Side-chain changes in a minibinder against HslV

A phenylalanine on a helix of HslV, the peptidase subunit of an ATP-dependent protease, marked the site addressed by this 63-residue minibinder. Beside it lay small side chains and two aspartates, with a hydrophobic stretch of strand and a tyrosine-bearing loop nearby. All structures and outcomes here were computed, so each shift in binding is a prediction rather than a measurement.

Target sequence: MTTIITVRKGGKVVMAGDGQVSLGQTVMKGNARKVRRIGKGEVIAGFAGATADAFTLLDRLEKKLEQYPGQLMRAAVELAKDWRTDKYLRNLEAMMLVADKSTTLAITGNGDVLEPEHGAIAIGSGGNYAFAAARAMMDTDKSAEEVARQSLDIAADICVYTNHNLVVETLDAE

Starting binder: SEVMRKLVFFIRMMRSALKEGNYKEYGYYLRKLVYYYFKYLKDPEDRDLILYMFVEVLEKYFQ

The predicted pose of the binder on its target:
């Protein structure tokens, strides 16, 4: 299980994820890297859900970003079209957050593409806890990284599938 | 890698076959997974990841 949050604030976009990989009730790994830089370093992506599906989503998104350089929204929409029509992509049991310098998107297990209203969005087992904490901090003087890290730390205190071993990626925002 | 891409595809097809109760198709993709895993996958981290994905599917559909 996994918790991923992304925060766009103060000229930065930050994506952070915890390190816990669970198999049933057993922690299998504490230092997993669930957030990646892709698109020649211009895009950050994070995934939650079934591991094989997350791998497939990452692979397909990278190919779309090669086809549509600098066009994250278009790459995401084209991926979502494939998702709805390809029998091998339908019923994916994963969600993805993606962000570049100007755009943040969530791609759902049903292939819907969503933009956040509040500069923050979170997914995974502790996602609702992280999102609520981020909402409370967005109007403060905290940096995007402070909001993301502190929100995940709160989620880790609540969610048994979320640990405090965070991986953080940051981009300059427009 | 191309080997990882194929192995992940086989795992996803195994899961889909289990959801549908299609044990013939499950067995087909399991045999392909085993063959490619032992013959072509050399990186220990990739091997661990594929094994984890495989066990993750079994955990969901078998207790």
């Amino acid at each position: 299980m996994t918790t991923i949050i992304t925060v766009r604030k103060g000229g930065k976009v930050v994506m952070a994820g915890d390190g816990q990989v669970s198999l049933g009730q057993t922690v299998m790994k504490g230092n997993a890297r669930k957030v990646r830089r892709i698109g020649k370093g211009e895009v950050i992506a994070g995934f939650a859900g079934a591991t094989a599906d997350a791998f497939t989503l990452l692979d397909r998104l990278e190919k779309k970003l090669e086809q549509y350089p600098g066009q994250l929204m278009r790459a995401a929409v084209e991926l979502a079209k494939d998702w709805r029509t390809d029998k091998y992509l339908r019923n994916l049991e994963a969600m993805m957050l993606v962000a570049d310098k100007s755009t943040t998107l969530a791609i759902t297990g049903n292939g819907d593409v969503l933009e956040p209203e509040h500069g923050a969005i979170a997914i995974g087992s502790g996602g609702n806890y992280a999102f609520a904490a981020a909402r409370a901090m967005m109007d403060t003087d905290k940096s995007a990284e402070e909001v993301a890290r502190q929100s995940l730390d709160i989620a880790a205190d609540i969610c048994v599938y979320t640990n405090h071993n965070l991986v953080v990626e940051t981009l300059d925002a427009e | 890698s191309e080997v990882m891409r194929k192995l992940v595809f086989f795992i996803r097809m195994m899961r889909s076959a289990l959801k549908e109760g299609n044990y013939k198709e499950y067995g087909y993709y399991l045999r392909k997974l085993v063959y490619y895993y032992f013959k072509y996958l050399k990186d220990p981290e990739d091997r661990d990841l594929i094994l984890y994905m495989f066990v993750e599917v079994l955990e969901k559909y078998f207790q």

The binder's first helix lay against target Ala52, Phe55 and Tyr88 and formed salt bridges with Asp53, Asp59 and Glu93. Its third helix reached from target Thr51 and Phe55 to the strand residues Val21 and Leu23. Each variant was made from the parent sequence, meaning the best design at that point, and all changes were in the binder.

The first variant changed Val8 to Tyr, Arg15 to Thr, Met53 to Thr and Val55 to Ile. Predicted affinity decreased sharply, and the binder could not be placed reliably. Val8 and Met53 had both rested on target Ala52 and Phe55, while Arg15 had paired with target Asp53. Crowding, lost packing and a missing charge could each have contributed.

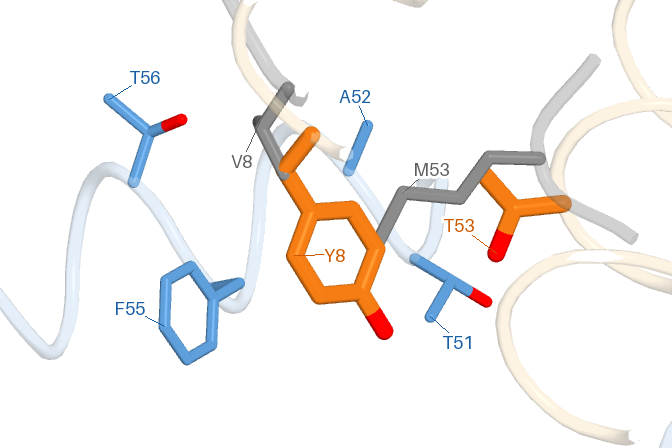
Val8 to Tyr and Met53 to Thr near target Thr51, Ala52 and Phe55, with old side chains in gray, new ones in orange and target residues in blue. These views use one predicted model apiece and draw its polar contacts as dashes; the discussion ignores those that don't recur across predictions.

Changing Glu59 to Lys and Lys60 to Glu decreased predicted affinity. On the third helix, Glu59 had lain against target Leu23 and Gly24, and Lys60 had formed a salt bridge with target Glu93. No dependable arrangement emerged to show which charge reversal mattered.

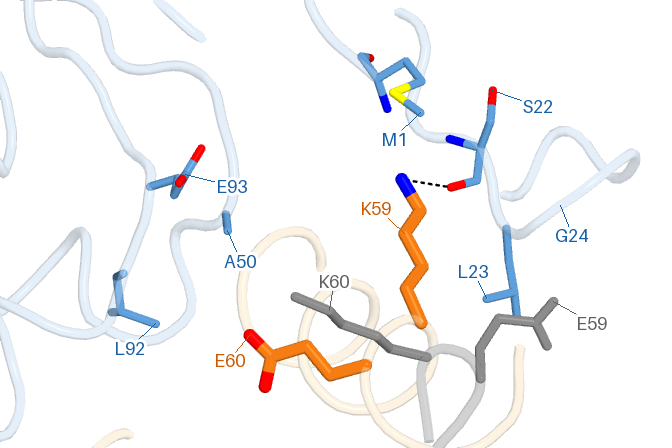
Glu59 to Lys and Lys60 to Glu, with target Leu23, Gly24 and Glu93.

With Lys19 to Arg, Val55 to Phe and Lys60 to Asp, predicted affinity increased. Arg19 kept the salt bridge to target Glu93, whereas Asp60 had no lasting contact, so the second bridge to that glutamate appeared dispensable. The binder's new Phe55 met target Leu23 as valine had, perhaps covering it more fully with its ring. All three changes entered the parent sequence.

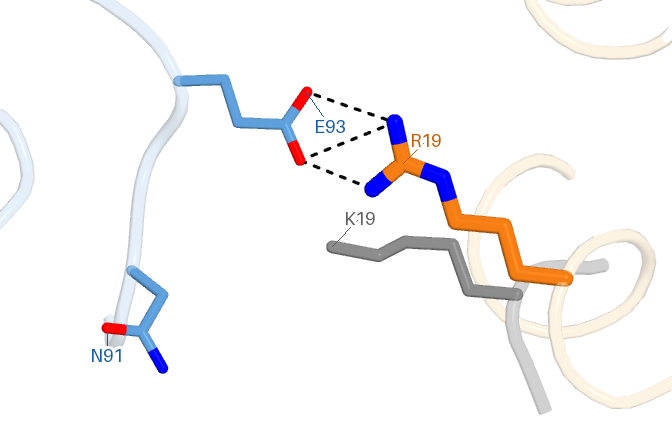
Lys19 to Arg beside target Asn91 and Glu93.

Met4 to Ile together with Leu49 to Asp brought a large decrease in predicted affinity. Ile4 still touched target Phe55. Leu49 had grazed target Thr51 and Phe55, while Asp49 only brushed target Lys29. Contacts gained elsewhere, including binder Tyr52 against target Met28, did not compensate. A branched residue may have fitted the ring less well than methionine, or aspartate may have unsettled the third helix.

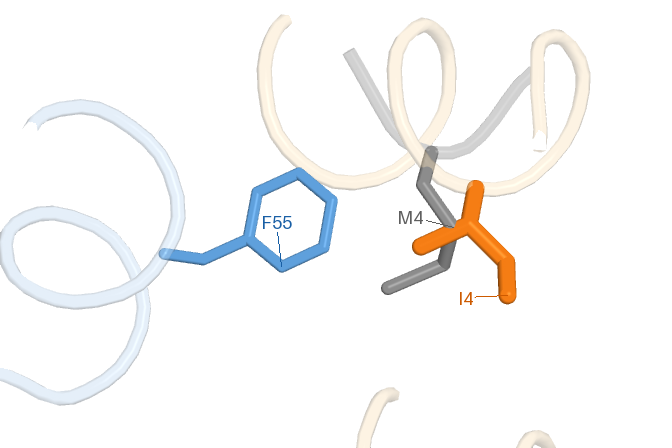
Met4 to Ile beside target Phe55.

Predicted affinity decreased when Glu56 to Gln was paired with Glu59 to Leu. Gln56 preserved the hydrogen bonds to the backbone and side chain of target Thr51, and Leu59 stayed on target Leu23 but left Gly24. A neutral amide generally accepts hydrogen bonds less strongly than a carboxylate, which offered one possible explanation.

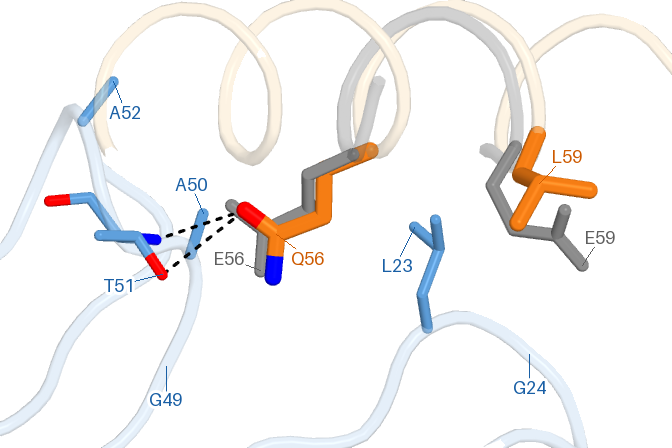
Glu56 to Gln and Glu59 to Leu, with target Leu23, Gly24 and Thr51.

The next variant carried Ile11 to Leu and Leu49 to Tyr, and its predicted affinity decreased. Position 11 lost a marginal contact with target Ala52, while Tyr49 settled against target Thr51 and Phe55, and binder Glu56 also gained packing against that threonine. The contacts looked fuller and did not explain the result.

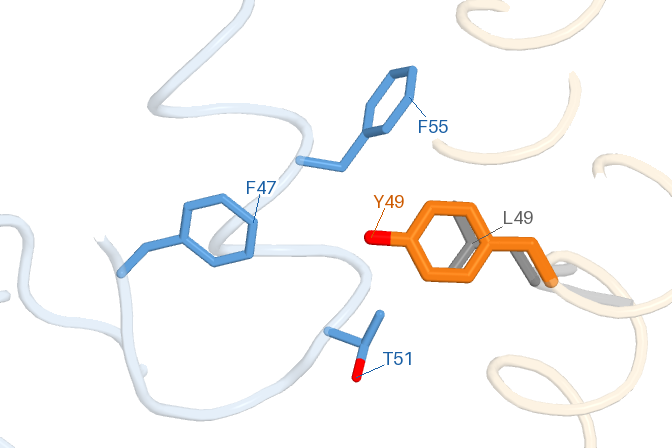
Leu49 to Tyr near target Phe47, Thr51 and Phe55.

Met13 to Leu and Tyr52 to Lys decreased predicted affinity greatly, leaving the binder's position uncertain. Met13 had touched target Tyr88. Tyr52 had covered target Val21, Leu23 and Thr51 and hydrogen bonded to the backbone of Ser22. A charged lysine was probably a poor match for that largely nonpolar patch, though the change at 13 may have shared the cost.

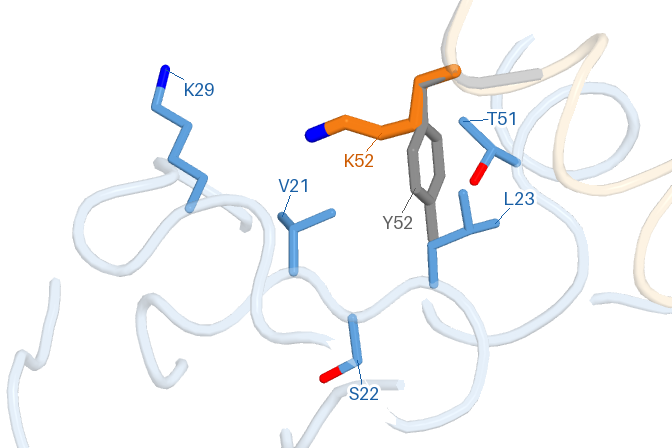
Tyr52 to Lys laid onto the parent's pose, with target Val21, Ser22, Leu23 and Thr51.

A variant combining Arg5 to Gln, Phe9 to Tyr, Arg15 to Gly and Tyr52 to Ala showed a steep decrease in predicted affinity and gave no trustworthy complex. It removed the arginines paired with target Asp59 and Asp53, altered a ring next to target Tyr88 and stripped most of a side chain from the strand patch. Glycine may also have weakened the first helix.

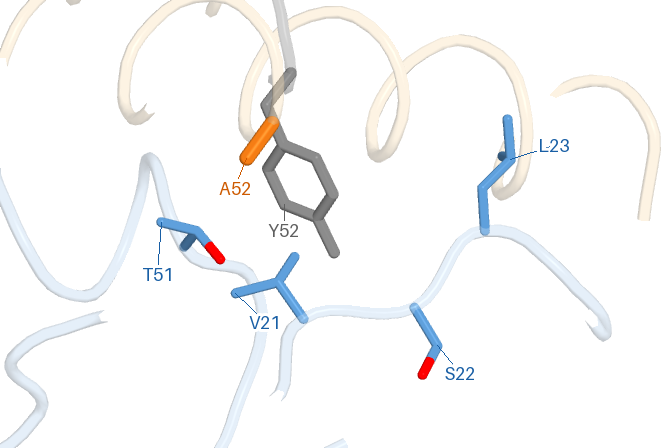
Tyr52 to Ala near target Val21, Ser22, Leu23 and Thr51.

For Leu49 to Thr with Met53 to Gln, the decrease in predicted affinity was large, and the binding geometry was unresolved. Leu49 had made only glancing contact, but Met53 had spanned target Thr51, Ala52 and Phe55. Putting a polar amide on that surface seemed the likelier cause, since burying it would cost hydrogen bonds to water.

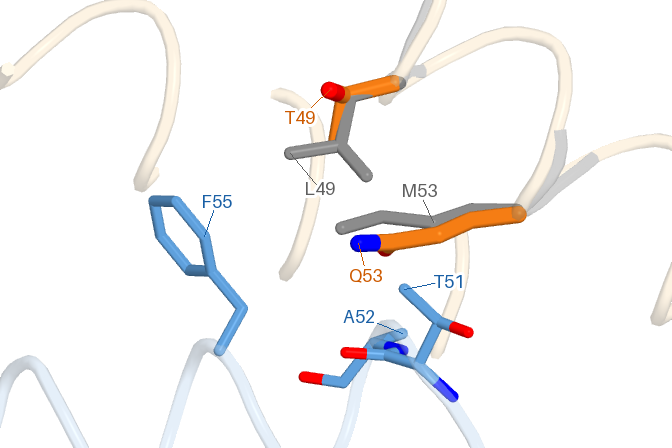
Met53 to Gln and Leu49 to Thr laid onto the parent's pose, with target Thr51, Ala52 and Phe55.

Phe9 to Met, Arg19 to Lys, Leu49 to Arg and Met53 to Arg together decreased predicted affinity sharply. Phe9 had met target Tyr88, and Arg19 had paired with target Glu93, but no new contacts could be assigned with confidence. The two added arginines plausibly brought too much bulk and charge to the surface around target Phe55.

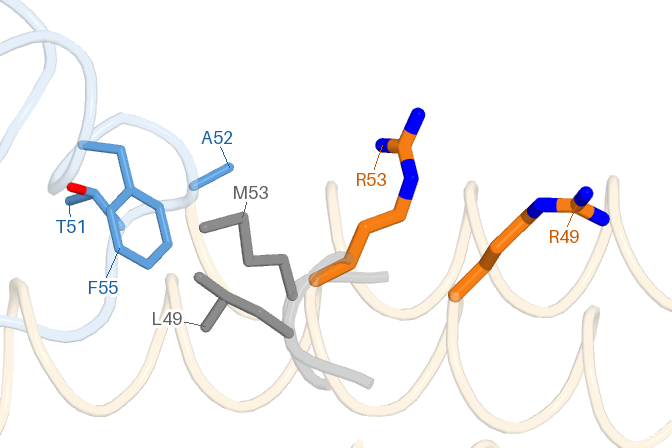
Met53 to Arg and Leu49 to Arg near target Thr51, Ala52 and Phe55.

Changing Val8 to Trp and Arg15 to Lys produced a large decrease in predicted affinity, with no reliable placement. Lysine retained the charge that had paired with target Asp53, though not arginine's reach or hydrogen-bonding geometry. Tryptophan may simply have been too big for the space valine had occupied against target Ala52 and Phe55.

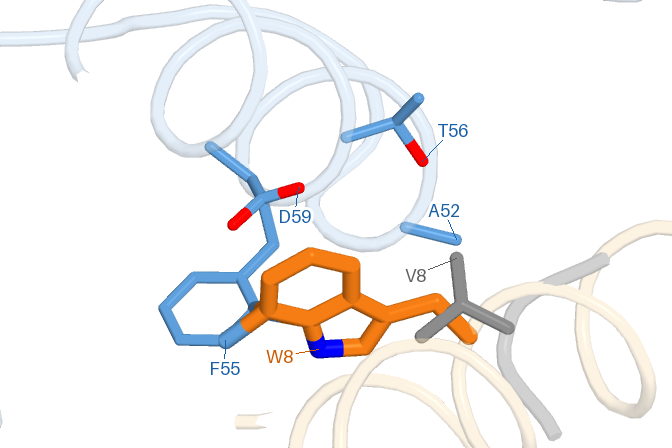
Val8 to Trp near target Ala52, Phe55, Thr56 and Asp59.

Next came Arg15 to Glu, Ser16 to Gln, Tyr23 to Phe and Phe55 to Val. Predicted affinity decreased greatly, and the complex was poorly defined. Neither Ser16 nor Tyr23, on the binder's second helix, had held a steady contact, and valine at 55 had been tolerated against target Leu23 at the start. Suspicion therefore fell mainly on Glu15, an acid placed where arginine had faced target Asp53.

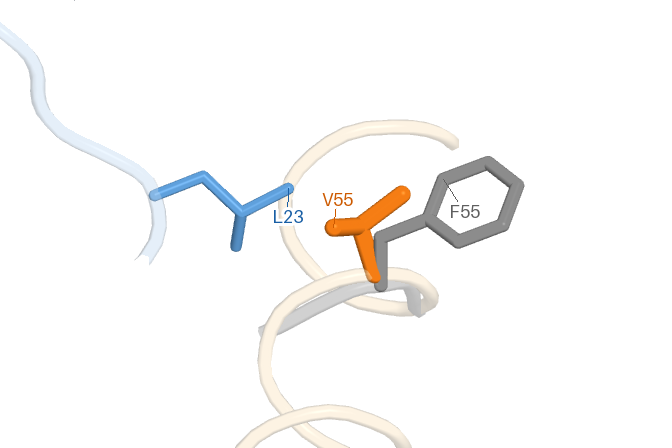
Binder Phe55 to Val laid onto the parent's pose, beside target Leu23.

With Val8 to Thr, Met13 to Phe, Arg15 to Met and Glu59 to Met, predicted affinity decreased steeply. Thr8 still met target Ala52 and Phe55, Phe13 met target Tyr88, and Met59 met target Leu23, though not Gly24. Binder Arg12 gained contact with target Thr56, but Met15 only skimmed target Asp53. The lost salt bridge was a plausible cause, as was a hydroxyl in the nonpolar contact at position 8.

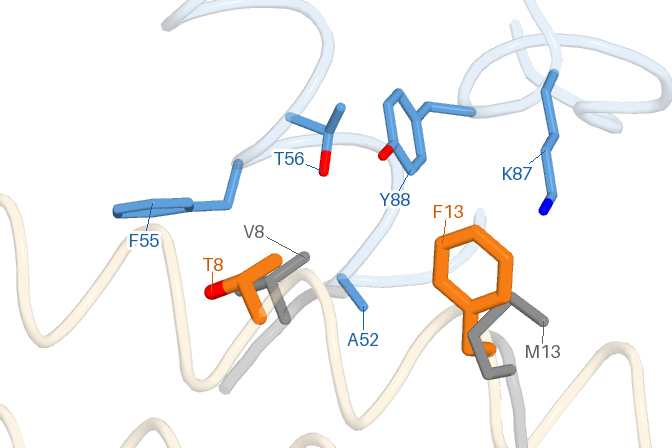
Val8 to Thr and Met13 to Phe, with target Ala52, Phe55 and Tyr88.

Ile11 to Lys, Arg12 to Phe, Met13 to Thr and Glu59 to Asp led to a large decrease in predicted affinity, and no credible binding mode was found. Arg12 had touched target Ala52, paired with Asp53 and hydrogen bonded to the backbone of Tyr88. Phenylalanine could supply neither polar interaction, and the shorter residues at 13 and 59 may have lost their reach to target Tyr88 and Leu23.

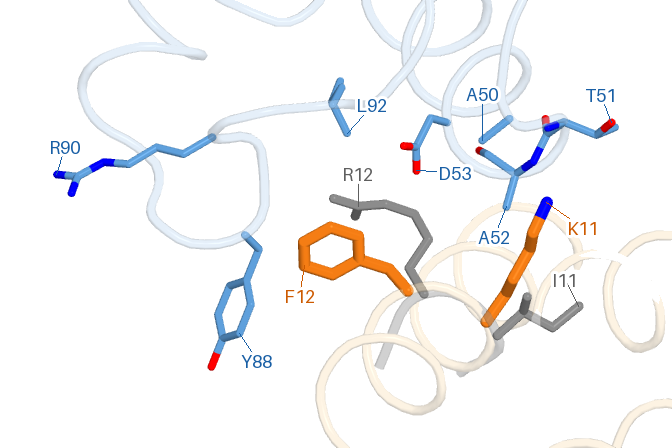
Arg12 to Phe and Ile11 to Lys laid onto the parent's pose, with target Ala52, Asp53 and Tyr88.

The combination of Arg12 to His, Leu49 to Glu, Tyr52 to Met and Glu59 to Thr increased predicted affinity. His12 gave up arginine's salt bridge and backbone bond, instead lying against target Ala52 and Asp53 and hydrogen bonding to Thr56. Met52 left target Ser22 and Thr51 but covered Val21, Leu23 and Met28, a patch that seemed suited to a flexible nonpolar chain. Glu49 and Glu56 gained packing against target Thr51, and Thr59 stayed on target Leu23. All four changes were carried forward, their separate contributions unknown.

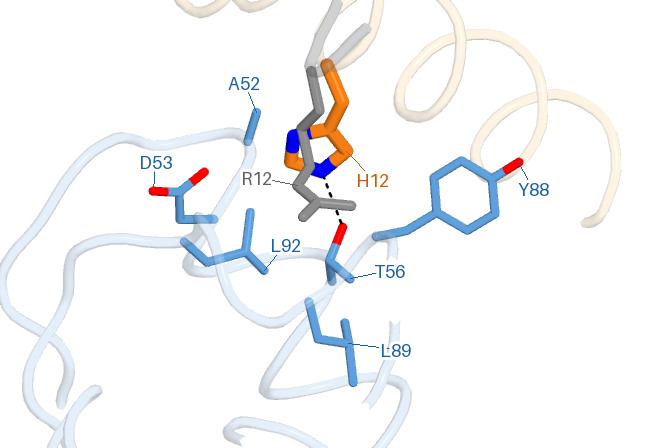
Arg12 to His near target Ala52, Asp53, Thr56 and Tyr88.

Two reversions, His12 to Arg and Arg19 to Lys, decreased predicted affinity sharply. Arg12 did not recover its old salt bridge, lying instead against target Thr56 and close to the like charge of target Arg60. Lys19 had no stable partner, and the contacts of binder Phe9 with target Tyr88 and binder Glu49 with target Thr51 disappeared. Residues accommodated at the start apparently fitted less well among their new neighbours.

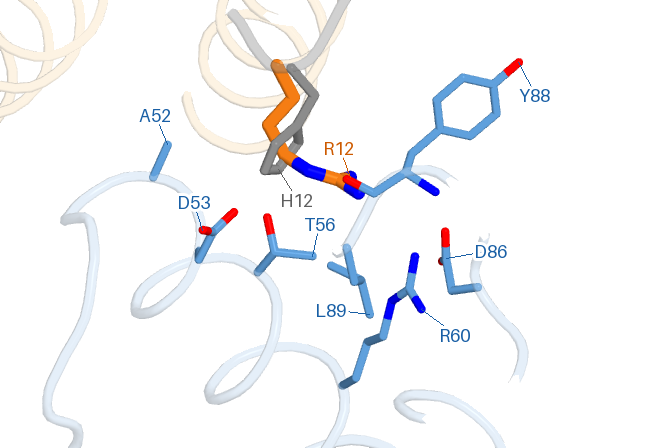
His12 to Arg near target Asp53, Thr56, Arg60 and Tyr88.

When Val8 to Trp was combined with Arg19 to Asn, predicted affinity decreased greatly and the binder had no well-defined position. Asparagine removed the charge that had paired with target Glu93. Tryptophan had now given the same result with different companions, strengthening the inference that space beside target Ala52 and Phe55 was limited.

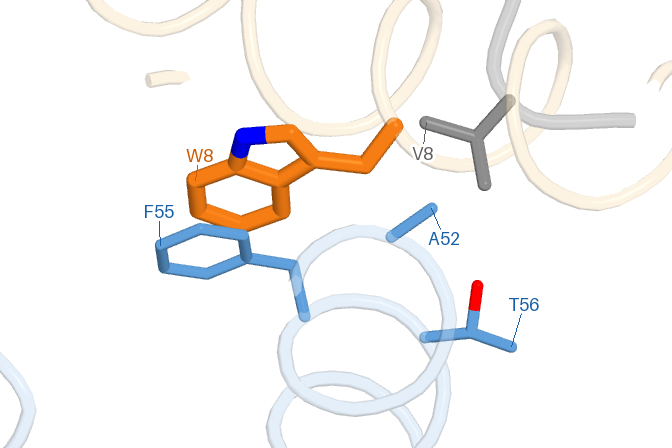
Val8 to Trp beside target Ala52, Phe55 and Thr56.

Arg5 to Gln, Val8 to Phe, Phe9 to Ile and Glu56 to Thr gave a large decrease in predicted affinity. The modelled complex was too uncertain to read. The changes removed the charge facing target Asp59, put another ring at position 8 and took one away from beside target Tyr88. Threonine was also probably too short to reproduce the hydrogen bonds from Glu56 to target Thr51.

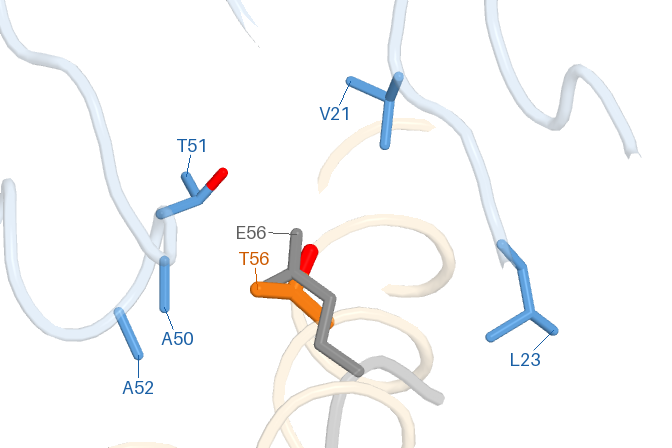
Glu56 to Thr near target Leu23, Ala50, Thr51 and Ala52.

Changing Arg19 to Tyr and Thr59 to Ile increased predicted affinity, and both were kept. Tyr19 gave up the salt bridge with target Glu93 and only grazed Arg90, while Ile59 offered target Leu23 a wholly nonpolar branched side chain. Binder Arg15 gained a hydrogen bond to the backbone of target Tyr88 and packing against Arg90, and binder Ser16 came against Tyr88. In exchange, Phe9 left that tyrosine, and Glu49 and Glu56 lost their packing against target Thr51. The gain may have come from the new fit along the loop, from the isoleucine, or from both.

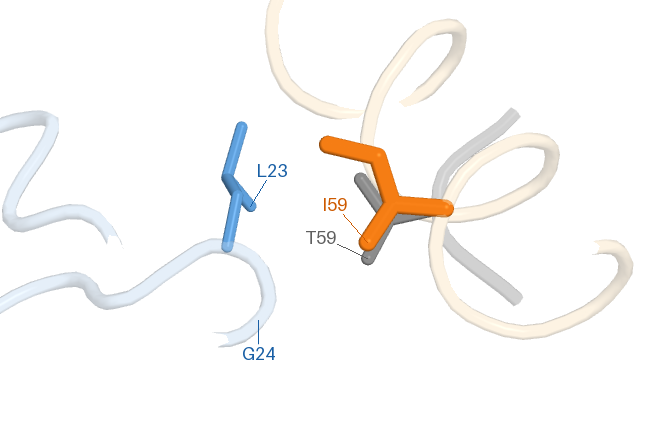
Thr59 to Ile beside target Leu23 and Gly24.

That variant was the best overall, with a confidently modelled interface and a large increase in predicted affinity over the start. Its net changes were Arg12 to His, Lys19 to Tyr, Leu49 to Glu, Tyr52 to Met, Val55 to Phe, Glu59 to Ile and Lys60 to Asp.

Final binder: SEVMRKLVFFIHMMRSALYEGNYKEYGYYLRKLVYYYFKYLKDPEDRDEILMMFFEVLIDYFQ

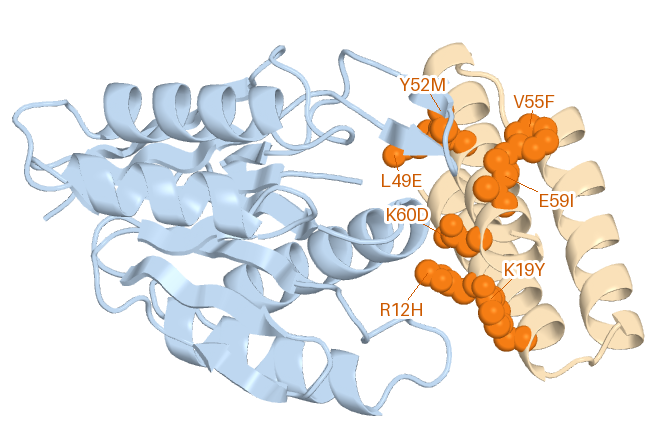
The whole final complex, with the target in pale blue, the binder in pale orange and side chains that differ from the start as orange spheres.

Because every variant carried several changes, the preferences at single positions remained inferences. Around target Ala52 and Phe55, the predictions favored a nonpolar cluster of binder Met4, Val8 and Met53, with a small side chain at 8 and a flexible, uncharged one at 53. On the target's Val21, Leu23 and Met28 patch, they favored binder Met52, with Ile59 alongside. Hydrophobicity at 59 was no guarantee, since leucine and methionine there both appeared in variants with decreased predicted affinity.

The favored polar contacts were binder Arg15 with target Asp53 and the Tyr88 backbone, binder His12 with target Thr56, binder Glu56 with target Thr51, and binder Arg5 with target Asp59. Binder Met13 and Ser16 supplied the packing against target Tyr88. Salt bridges to target Glu93 were dispensable, and extra contact from binder position 49 was no guide to the outcome. Overall, the predictions favored binders that kept this polar network and avoided aromatic residues at 8, any replacement of Arg15, lysine or alanine at 52, and polar or charged side chains at 53.